Shaping a nanobody against glyoxal reductase

The target is glyoxal reductase from Bacillota, and the sequence used here may represent one domain of the enzyme.

Target sequence: MPLLGLGLYKTTDAVEAEDAIAAAVQNGYRLLDTASAYKNEEFVGCGIAKCGVPRKDLFITTKIWNNAQRLGDVEGAFQRSLDRLGLDYIDLYLIHWPVPGCFLNTWKDMEKILESGRALSIGVSNFEIRHLEELRRVSGIVPAVNQIECHPLCYPKELIEYCQANDIQVQAYAPLARGAYLDNDVLCVLGTKYAHTPAQIGLRWAVQKGISVIPKSVHPERIASNARIFDFTIDQEDMDLLDTLNQNYHSSSIPEDLRDIVF

The binder is a 119-residue nanobody, starting from this sequence: QVKLQESGGGLVQPGESLTLSCAVSVRDSDIKLMGWYRQAPGKQREMVASILSTGAAYYLDSVKGRFTVSRDNTKNTVKLQMNSLKPEDTAIYYCNAMLDEDGRVNSYWGQGTQVTVSS

Computed backbone of the complex, before any changes:
């Protein structure tokens, strides 16, 4: 699984999605992340077909939404995602949220999809340690990925260390915090020190911790800039300083249907 | 040349206090960030406390509430007030300064001062 991918959250214009994917593959991206909830899988599918990179060289992720988990329609939701994407298989299929009372049964159905070979790997998103422990008690299949919000202002260190100790790849969504840290004084000082932007410092910080990142942009210049994170290394002392910036700041909301339910 | 001079280290008993001080010998340079790092035997150097020229301060979790960093921008000095010292605070403490030198930020280190908290 690549350490850098393109996030396609709320990219709901067909031309915009196709152009973003083309720009991303031109800059070496090979991982594309979407979800059924983003309502853009048809447009992402068109972008994949047009981008000029063979399907076998792409890593495609999508996710099952909460409603299909509650209905127990994992197979149907998966097939509809394949159909919208125009694909015969997905590289990684994720449970989008740990819906209470549902996520263990959803995982069992995900295991069937994995066994069928139509998903090459299965994982989770927004799972806490307690959810991962529950999966571990009932399944011999370890989630390949836990996709969570992670950036310098939201650093869930204990969860990340748990995942890494159990061979679960952490993948950071919203790794740019929707721009919330671009004018942060520490990130700006370090940006000047390393001759990189504050955004590049934040992305490199995650990658240097062994965390995959899926920054979202539809702007070709930002897509290109976000890829320039493998040509430098942040000193350990500066990594320690970046770790202290954590504010448990969430740039993304919990879905409304889960807001008042204890996870 | 940029020179950092630490002082204030020593041997103390648990629960006692020390104040570390560091003077940075510069003229006409913009010191963006000053701070204190420590290294115990057999361990990597770790950040303890850092302070921006604006006064915003950042701390290692294990020293929050016990240590206070401050700086005097006029004298280019940084101080670390260390209260309620514990044996696990025993280390060599290094002063660090990050200077903006003609649009480049460079990091400079002192030679370190020993802090020993008896067990």
């Amino acid at each position: 699984m690549p350490l850098l991918g393109l996030g396609l959250y709320k990219t709901t214009d067909a031309v915009e999605a196709e152009d973003a994917i083309a720009a991303a593959v031109q800059n070496g991206y090979r991982l594309l992340d979407t979800a059924s909830a983003y309502k853009n899988e048809e447009f992402v599918g068109c972008g994949i077909a047009k981008c000029g990179v063979p399907r076998k060289d792409l890593f495609i992720t999508t996710k099952i939404w909460n409603n299909a988990q509650r209905l127990g329609d994992v197979e149907g939701a998966f097939q509809r995602s394949l159909d919208r994407l125009g694909l015969d298989y997905i590289d990684l299929y994720l449970i989008h949220w740990p819906v209470p009372g549902c996520f263990l049964n959803t995982w069992k159905d995900m295991e069937k999809i994995l066994e069928s070979g139509r998903a090459l790997s299965i994982g989770v998103s927004n799972f806490e340690i307690r959810h991962l422990e529950e999966l571990r008690r009932v399944s011999g299949i370890v989630p390949a990925v836990n996709q969570i919000e992670c950036h310098p202002l939201c650093y869930p260190k204990e969860l990340i260390e748990y995942c890494q100790a159990n061979d679960i790849q952490v993948q950071a969504y919203a790794p740019l915090a929707r721009g919330a840290y671009l004018d942060n004084d520490v990130l700006c000082v370090l940006g000047t020190k390393y001759a990189h932007t504050p955004a590049q410092i934040g992305l490199r910080w995650a990658v240097q911790k062994g965390i995959s990142v899926i920054p979202k942009s539809v702007h070709p210049e930002r897509i290109a800039s976000n890829a320039r994170i493998f040509d430098f290394t942040i000193d350990q002392e500066d990594m320690d300083l970046l770790d202290t910036l954590n504010q448990n700041y969430h740039s993304s909301s919990i879905p409304e249907d889960l807001r008042d339910i204890v996870f | 040349q940029v020179k950092l001079q630490e002082s204030g280290g020593g041997l103390v008993q648990p629960g006692e206090s020390l104040t570390l001080s560091c003077a940075v010998s510069v003229r006409d340079s913009d010191i963006k960030l000053m701070g204190w790092y420590r290294q115990a035997p057999g361990k990597q150097r770790e950040m303890v406390a850092s302070i921006l020229s604006t006064g915003a301060a950042y701390y290692l979790d294990s020293v929050k509430g016990r240590f206070t960093v401050s700086r005097d921008n006029t004298k280019n000095t940084v101080k670390l007030q260390m209260n309620s010292l514990k044996p696990e605070d025993t280390a060599i403490y290094y002063c660090n300064a990050m200077l903006d030198e003609d649009g480049r930020v460079n990091s400079y280190w002192g030679q370190g001062t020993q802090v020993t908290v008896s067990s």

The site is a helical surface spanning the target's Asp185 to Lys193 and Glu237 to Leu245. Numbering is sequential along each chain, without an antibody scheme, so every residue named below 120 is the binder's and every higher one the target's. All structures and outcomes come from comparing computed models, not from measurements. Each round alters the working design, meaning the best so far.

Problem: Is G103S a neutral change for binding?

Solution: No, it is predicted to be highly detrimental. Gly103 in CDR3 only grazes Thr192, and the serine variant has no reliable pose. The loop may need a backbone shape that glycine adopts more easily.

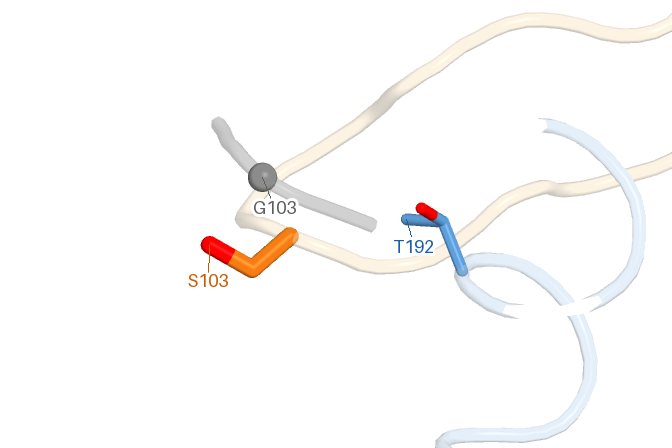
G103S overlaid on the earlier pose near Thr192, with the old side chain gray, the new one orange and target residues blue. Throughout, dashed lines are the polar contacts of just the one model drawn; some don't hold up in repeat predictions, and the text doesn't count them.

Problem: Is the nanobody a worse binder after Y58G, M98F and V105L?

Solution: Yes, it is predicted to bind far worse. Tyr58 in CDR2 had rested on Val186 and Leu245, while in CDR3 Met98 met Leu190 and Val105 met Thr192 and Lys193. No dependable pose remains, and the blame cannot be divided.

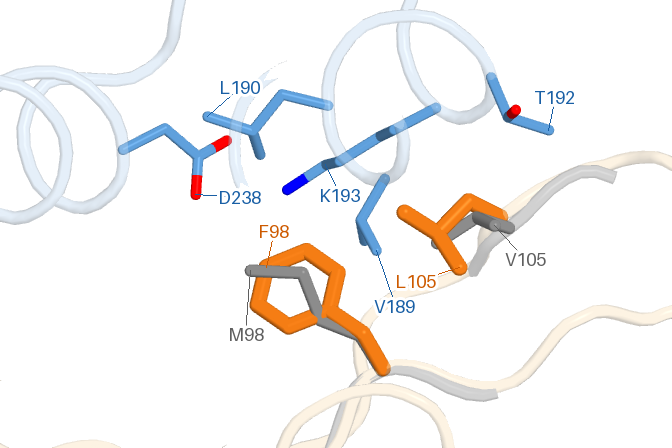
V105L and M98F overlaid on the earlier pose beside Val189, Leu190, Thr192, Lys193 and Asp238.

Problem: Does K32L disrupt association with the target?

Solution: No, modelled association improves. Both side chains at this CDR1 position lie against Val189, a nonpolar residue that probably prefers an uncharged neighbor. K32L joins the working design.

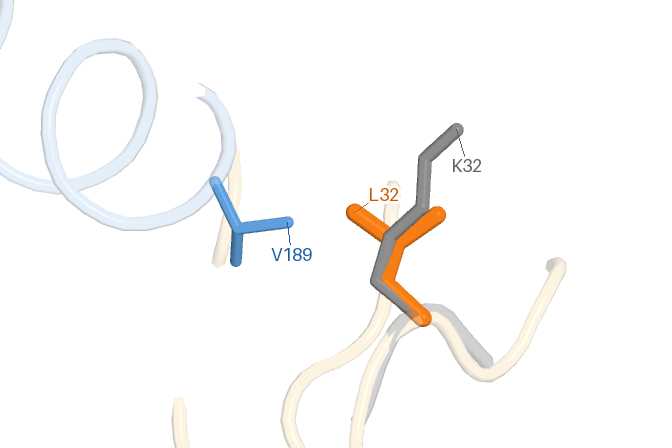
K32L beside the target's Val189.

Problem: Is binding gained or reduced with V105I?

Solution: Predicted binding is sharply reduced. Isoleucine touches Thr192 and Lys193 just as valine does, so the contacts do not explain the loss. There may be little room for an extra carbon.

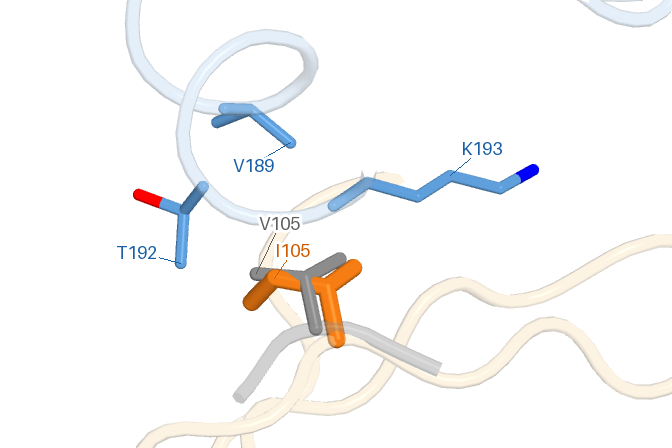
V105I beside Val189, Thr192 and Lys193.

Problem: Which way do L52H, Y58V and G103S shift affinity?

Solution: Downward, with a large predicted drop. The substitutions replace CDR2's Leu52, which lay against Asp185, and shrink the side chain covering Val186 and Leu245. The variant has no reliable pose, but G103S did that alone earlier, so we learn little about the other two.

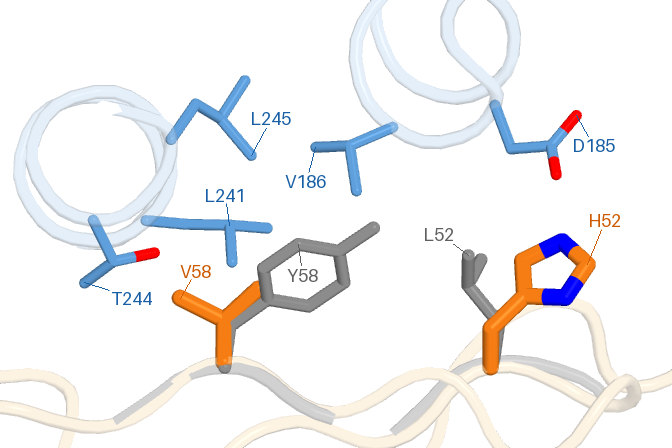
Y58V and L52H overlaid on the earlier pose near Asp185, Val186 and Leu245.

Problem: Could S107T weaken the interaction?

Solution: Unlikely; the model expects it to strengthen. Ser107 in CDR3 only brushes Lys193, whereas threonine hydrogen bonds to it, perhaps because the added methyl helps orient the hydroxyl. Framework Tyr37 also gains a hydrogen bond to the Glu237 backbone, and Leu52 reaches Val186. S107T is kept.

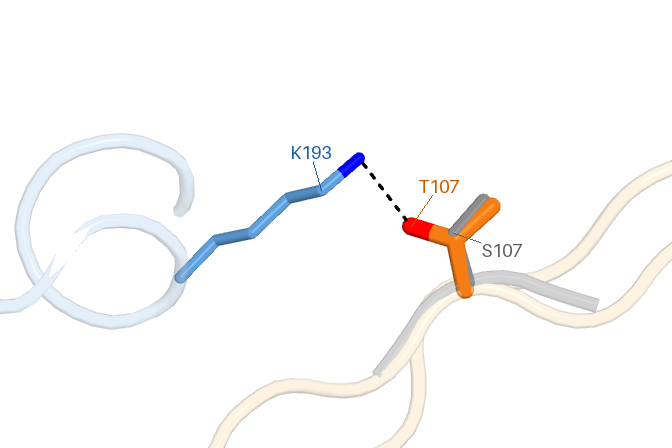
S107T beside the target's Lys193.

Problem: Is V105S neutral for binding?

Solution: No, the predicted loss is large. Serine keeps the contact with Lys193 but loses Thr192. Met98 trades Leu190 for Lys193, and Leu52 leaves Val186. Taken with V105I, this suggests a spot that fits valine closely, rejecting both a larger side chain and a smaller, polar one.

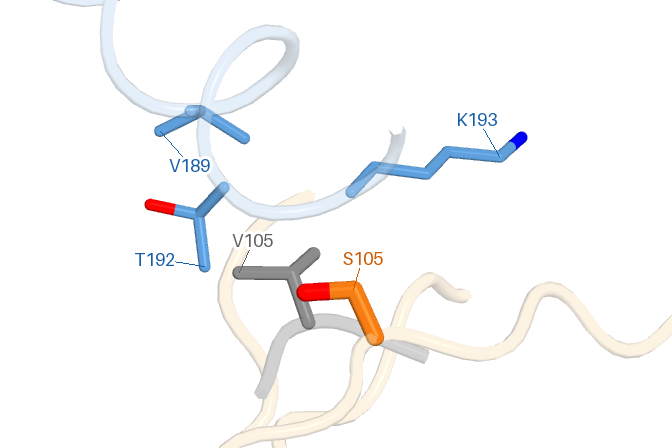
V105S beside Val189, Thr192 and Lys193.

Problem: Do T54N, Y59L and M98V make a worse binder than the working design?

Solution: Yes, a far worse one by prediction, with no trustworthy pose. In CDR2, Thr54 and Tyr59 had only skimmed Asp185 and Thr244, respectively. Valine may be too short to replace Met98 against Leu190, though that substitution is not isolated.

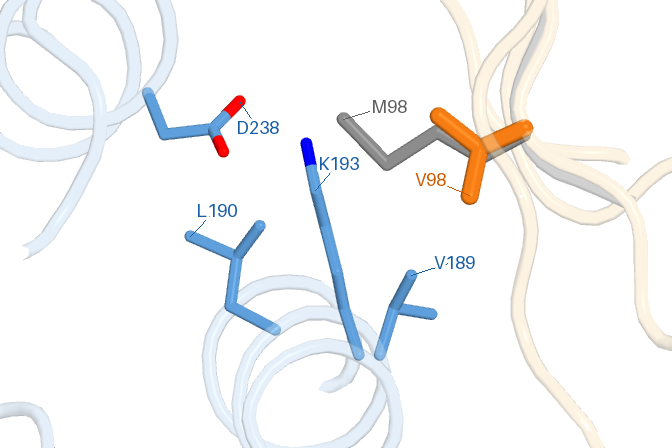
M98V overlaid on the earlier pose near Val189, Leu190, Lys193 and Asp238.

Problem: Do Y58F, Y59V and R104K disrupt association?

Solution: Yes, severely in the model. The ring at 58, now without its hydroxyl, trades Val186 and Leu245 for Thr244. Val59 has no lasting target contact, and Lys104 in CDR3 grazes Thr192 as arginine did. Leu33 settles against Leu241, but framework Met47 loses its packing and backbone hydrogen bond with Asp240. Even conservative substitutions can combine to rearrange an interface.

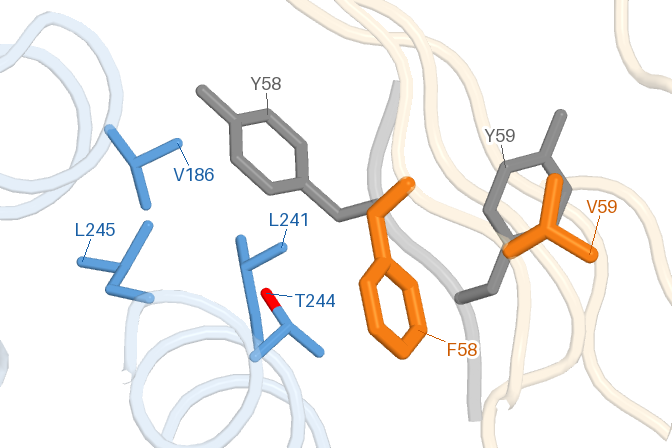
Y58F and Y59V near Val186, Leu241, Thr244 and Leu245.

Problem: Is binding gained or reduced with L52D, Y58E and T107R?

Solution: Greatly reduced, according to the prediction, and no reliable pose emerges. Each substitution has a plausible cost. Asp52 would bring negative charge to Asp185, Glu58 would put charge against nonpolar Val186 and Leu245, and Arg107 would replace the hydrogen bond partner of Lys193 with a like charge.

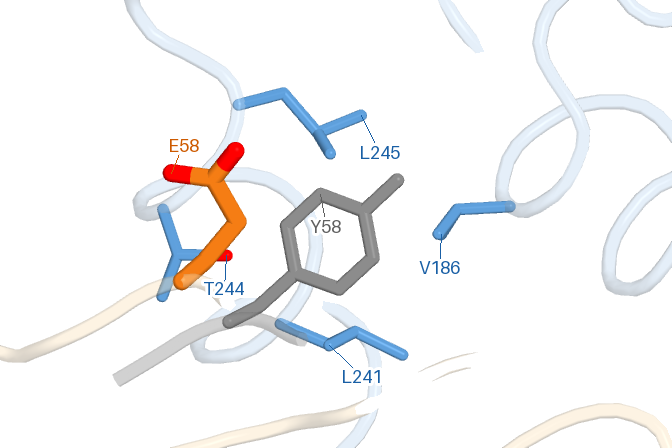
Y58E near Val186, Leu241, Thr244 and Leu245.

Problem: In which direction does R104Y move affinity?

Solution: Predicted affinity falls steeply, and the model cannot place the binder with confidence. Arg104's faint contact with Thr192 does not account for this. Like neighboring Gly103, it may matter for the shape of CDR3.

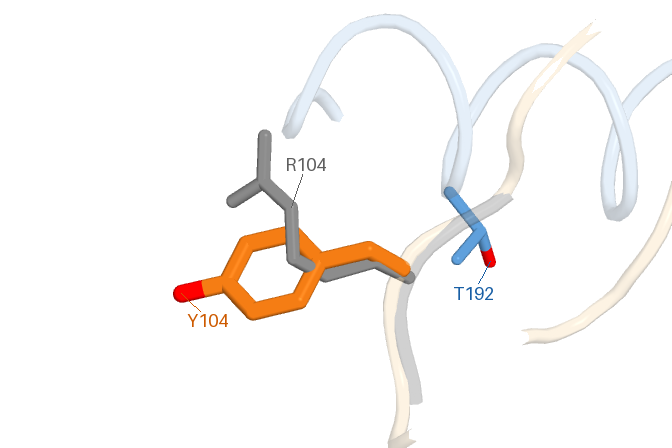
R104Y overlaid on the earlier pose near Thr192.

Problem: Could L33I, M98Y and D102R weaken the interaction?

Solution: Unlikely; together they are predicted to strengthen it. In CDR1, Leu33 only grazed Leu241, while isoleucine rests on Val189. Tyr98 keeps methionine's contact with Leu190, adds Val189 and hydrogen bonds to Asp238, which suits a nonpolar ring with a polar tip. Position 102 in CDR3 makes no steady target contact before or after.

Elsewhere, Tyr58 gains Thr244 and Val105 gains Val189, while Arg45 loses a salt bridge with Glu237 and Leu52 leaves Val186. No single substitution can claim the credit, and all three are carried forward.

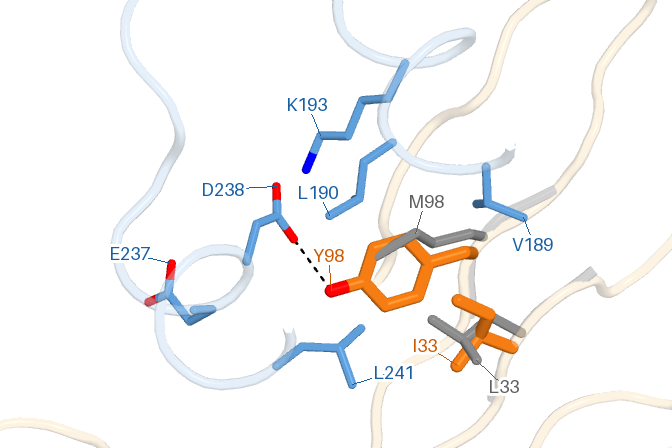
M98Y and L33I near Val189, Leu190, Asp238 and Leu241.

Problem: Is S29F a neutral change for binding?

Solution: No, it is expected to be strongly detrimental. Neither residue at this CDR1 position holds a target contact, yet the binder adopts a different pose. The bulky ring may act indirectly by reshaping the loop.

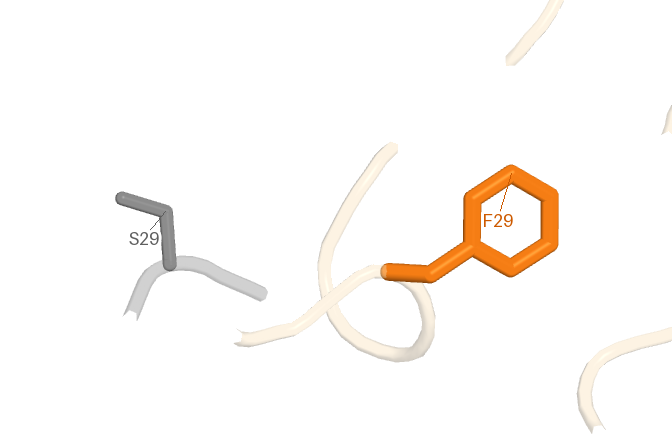
S29F with the old binder overlaid on the new pose and no target residue near enough to draw.

Problem: Is the nanobody a worse binder after Y98W?

Solution: Yes, its predicted binding is far worse. Tryptophan touches Val189, Leu190, Asp238 and Leu241, and Leu52 regains Val186, but the hydrogen bond to Asp238 disappears. Broader packing apparently cannot make up for the lost hydroxyl, or the larger ring fits poorly.

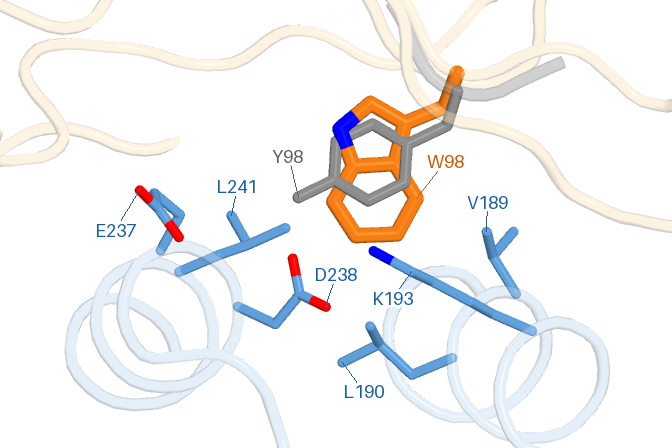
Y98W near Val189, Leu190, Asp238 and Leu241.

Problem: Does I33R disrupt association?

Solution: Yes, modelled association suffers badly, leaving no dependable pose. Ile33 had sat against Val189, and a long, charged arginine is probably a poor match for that nonpolar surface.

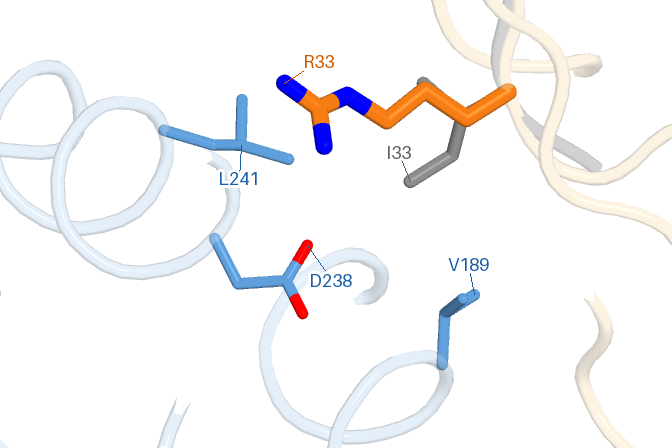
I33R overlaid on the earlier pose near Val189, Asp238 and Leu241.

Problem: Is binding gained or reduced with L32A?

Solution: Neither; predicted binding is about the same, and Leu32 stays. Alanine still touches Val189, suggesting that the earlier K32L gain owes more to removing lysine than to leucine's bulk.

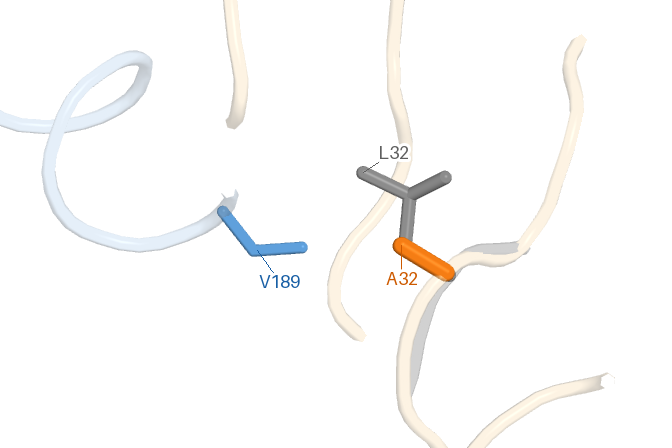
L32A beside the target's Val189.

Problem: Which way does L52I shift affinity?

Solution: Neither way; computed affinity is roughly unchanged, and Leu52 stays. Isoleucine lies against Asp185 as leucine does, while Tyr98 picks up Leu241. The position seems to accept either branching pattern.

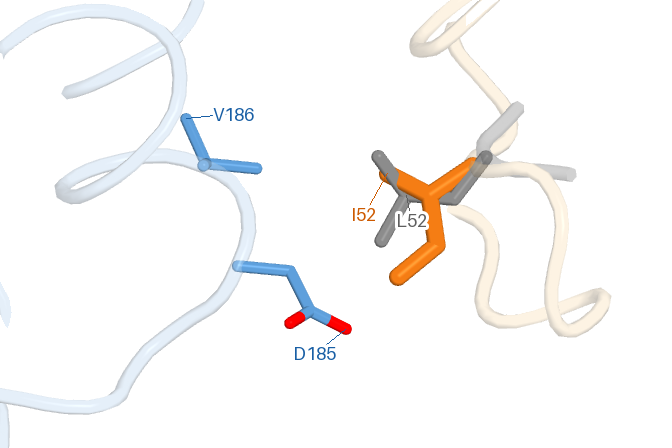
L52I beside Asp185 and Val186.

The best design overall carries K32L, L33I, M98Y, D102R and S107T. It is predicted to bind far better than the start, with a confidently modelled interface.

Final sequence: QVKLQESGGGLVQPGESLTLSCAVSVRDSDILIMGWYRQAPGKQREMVASILSTGAAYYLDSVKGRFTVSRDNTKNTVKLQMNSLKPEDTAIYYCNAYLDERGRVNTYWGQGTQVTVSS

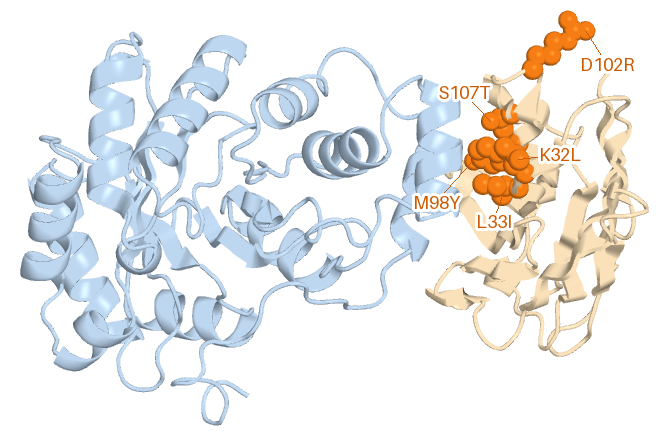
The final complex, with the target pale blue, the binder pale orange and side chains that differ from the start as orange spheres.

For this target, the predictions favor nonpolar cover over Val189 and Leu190, edged by hydrogen bonds. That means leucine or alanine at binder position 32, isoleucine at 33, and tyrosine at 98, where the hydroxyl reaches Asp238. Valine is preferred at 105, against Val189, Thr192 and Lys193, and threonine at 107 to hydrogen bond with Lys193.

Around this center, the favored design keeps leucine or isoleucine at 52 against Asp185, and Tyr58 over Val186, Thr244 and Leu245, although Tyr58 is only ever changed alongside other residues. The framework contributes too, with Tyr37 and Trp109 on Glu237, and Met47 on Asp240 and Thr244.

The predictions argue against lysine or arginine facing Val189, tryptophan at 98, and a larger or polar side chain at 105. They also favor leaving Ser29, Gly103 and Arg104 alone, however little those residues touch the target.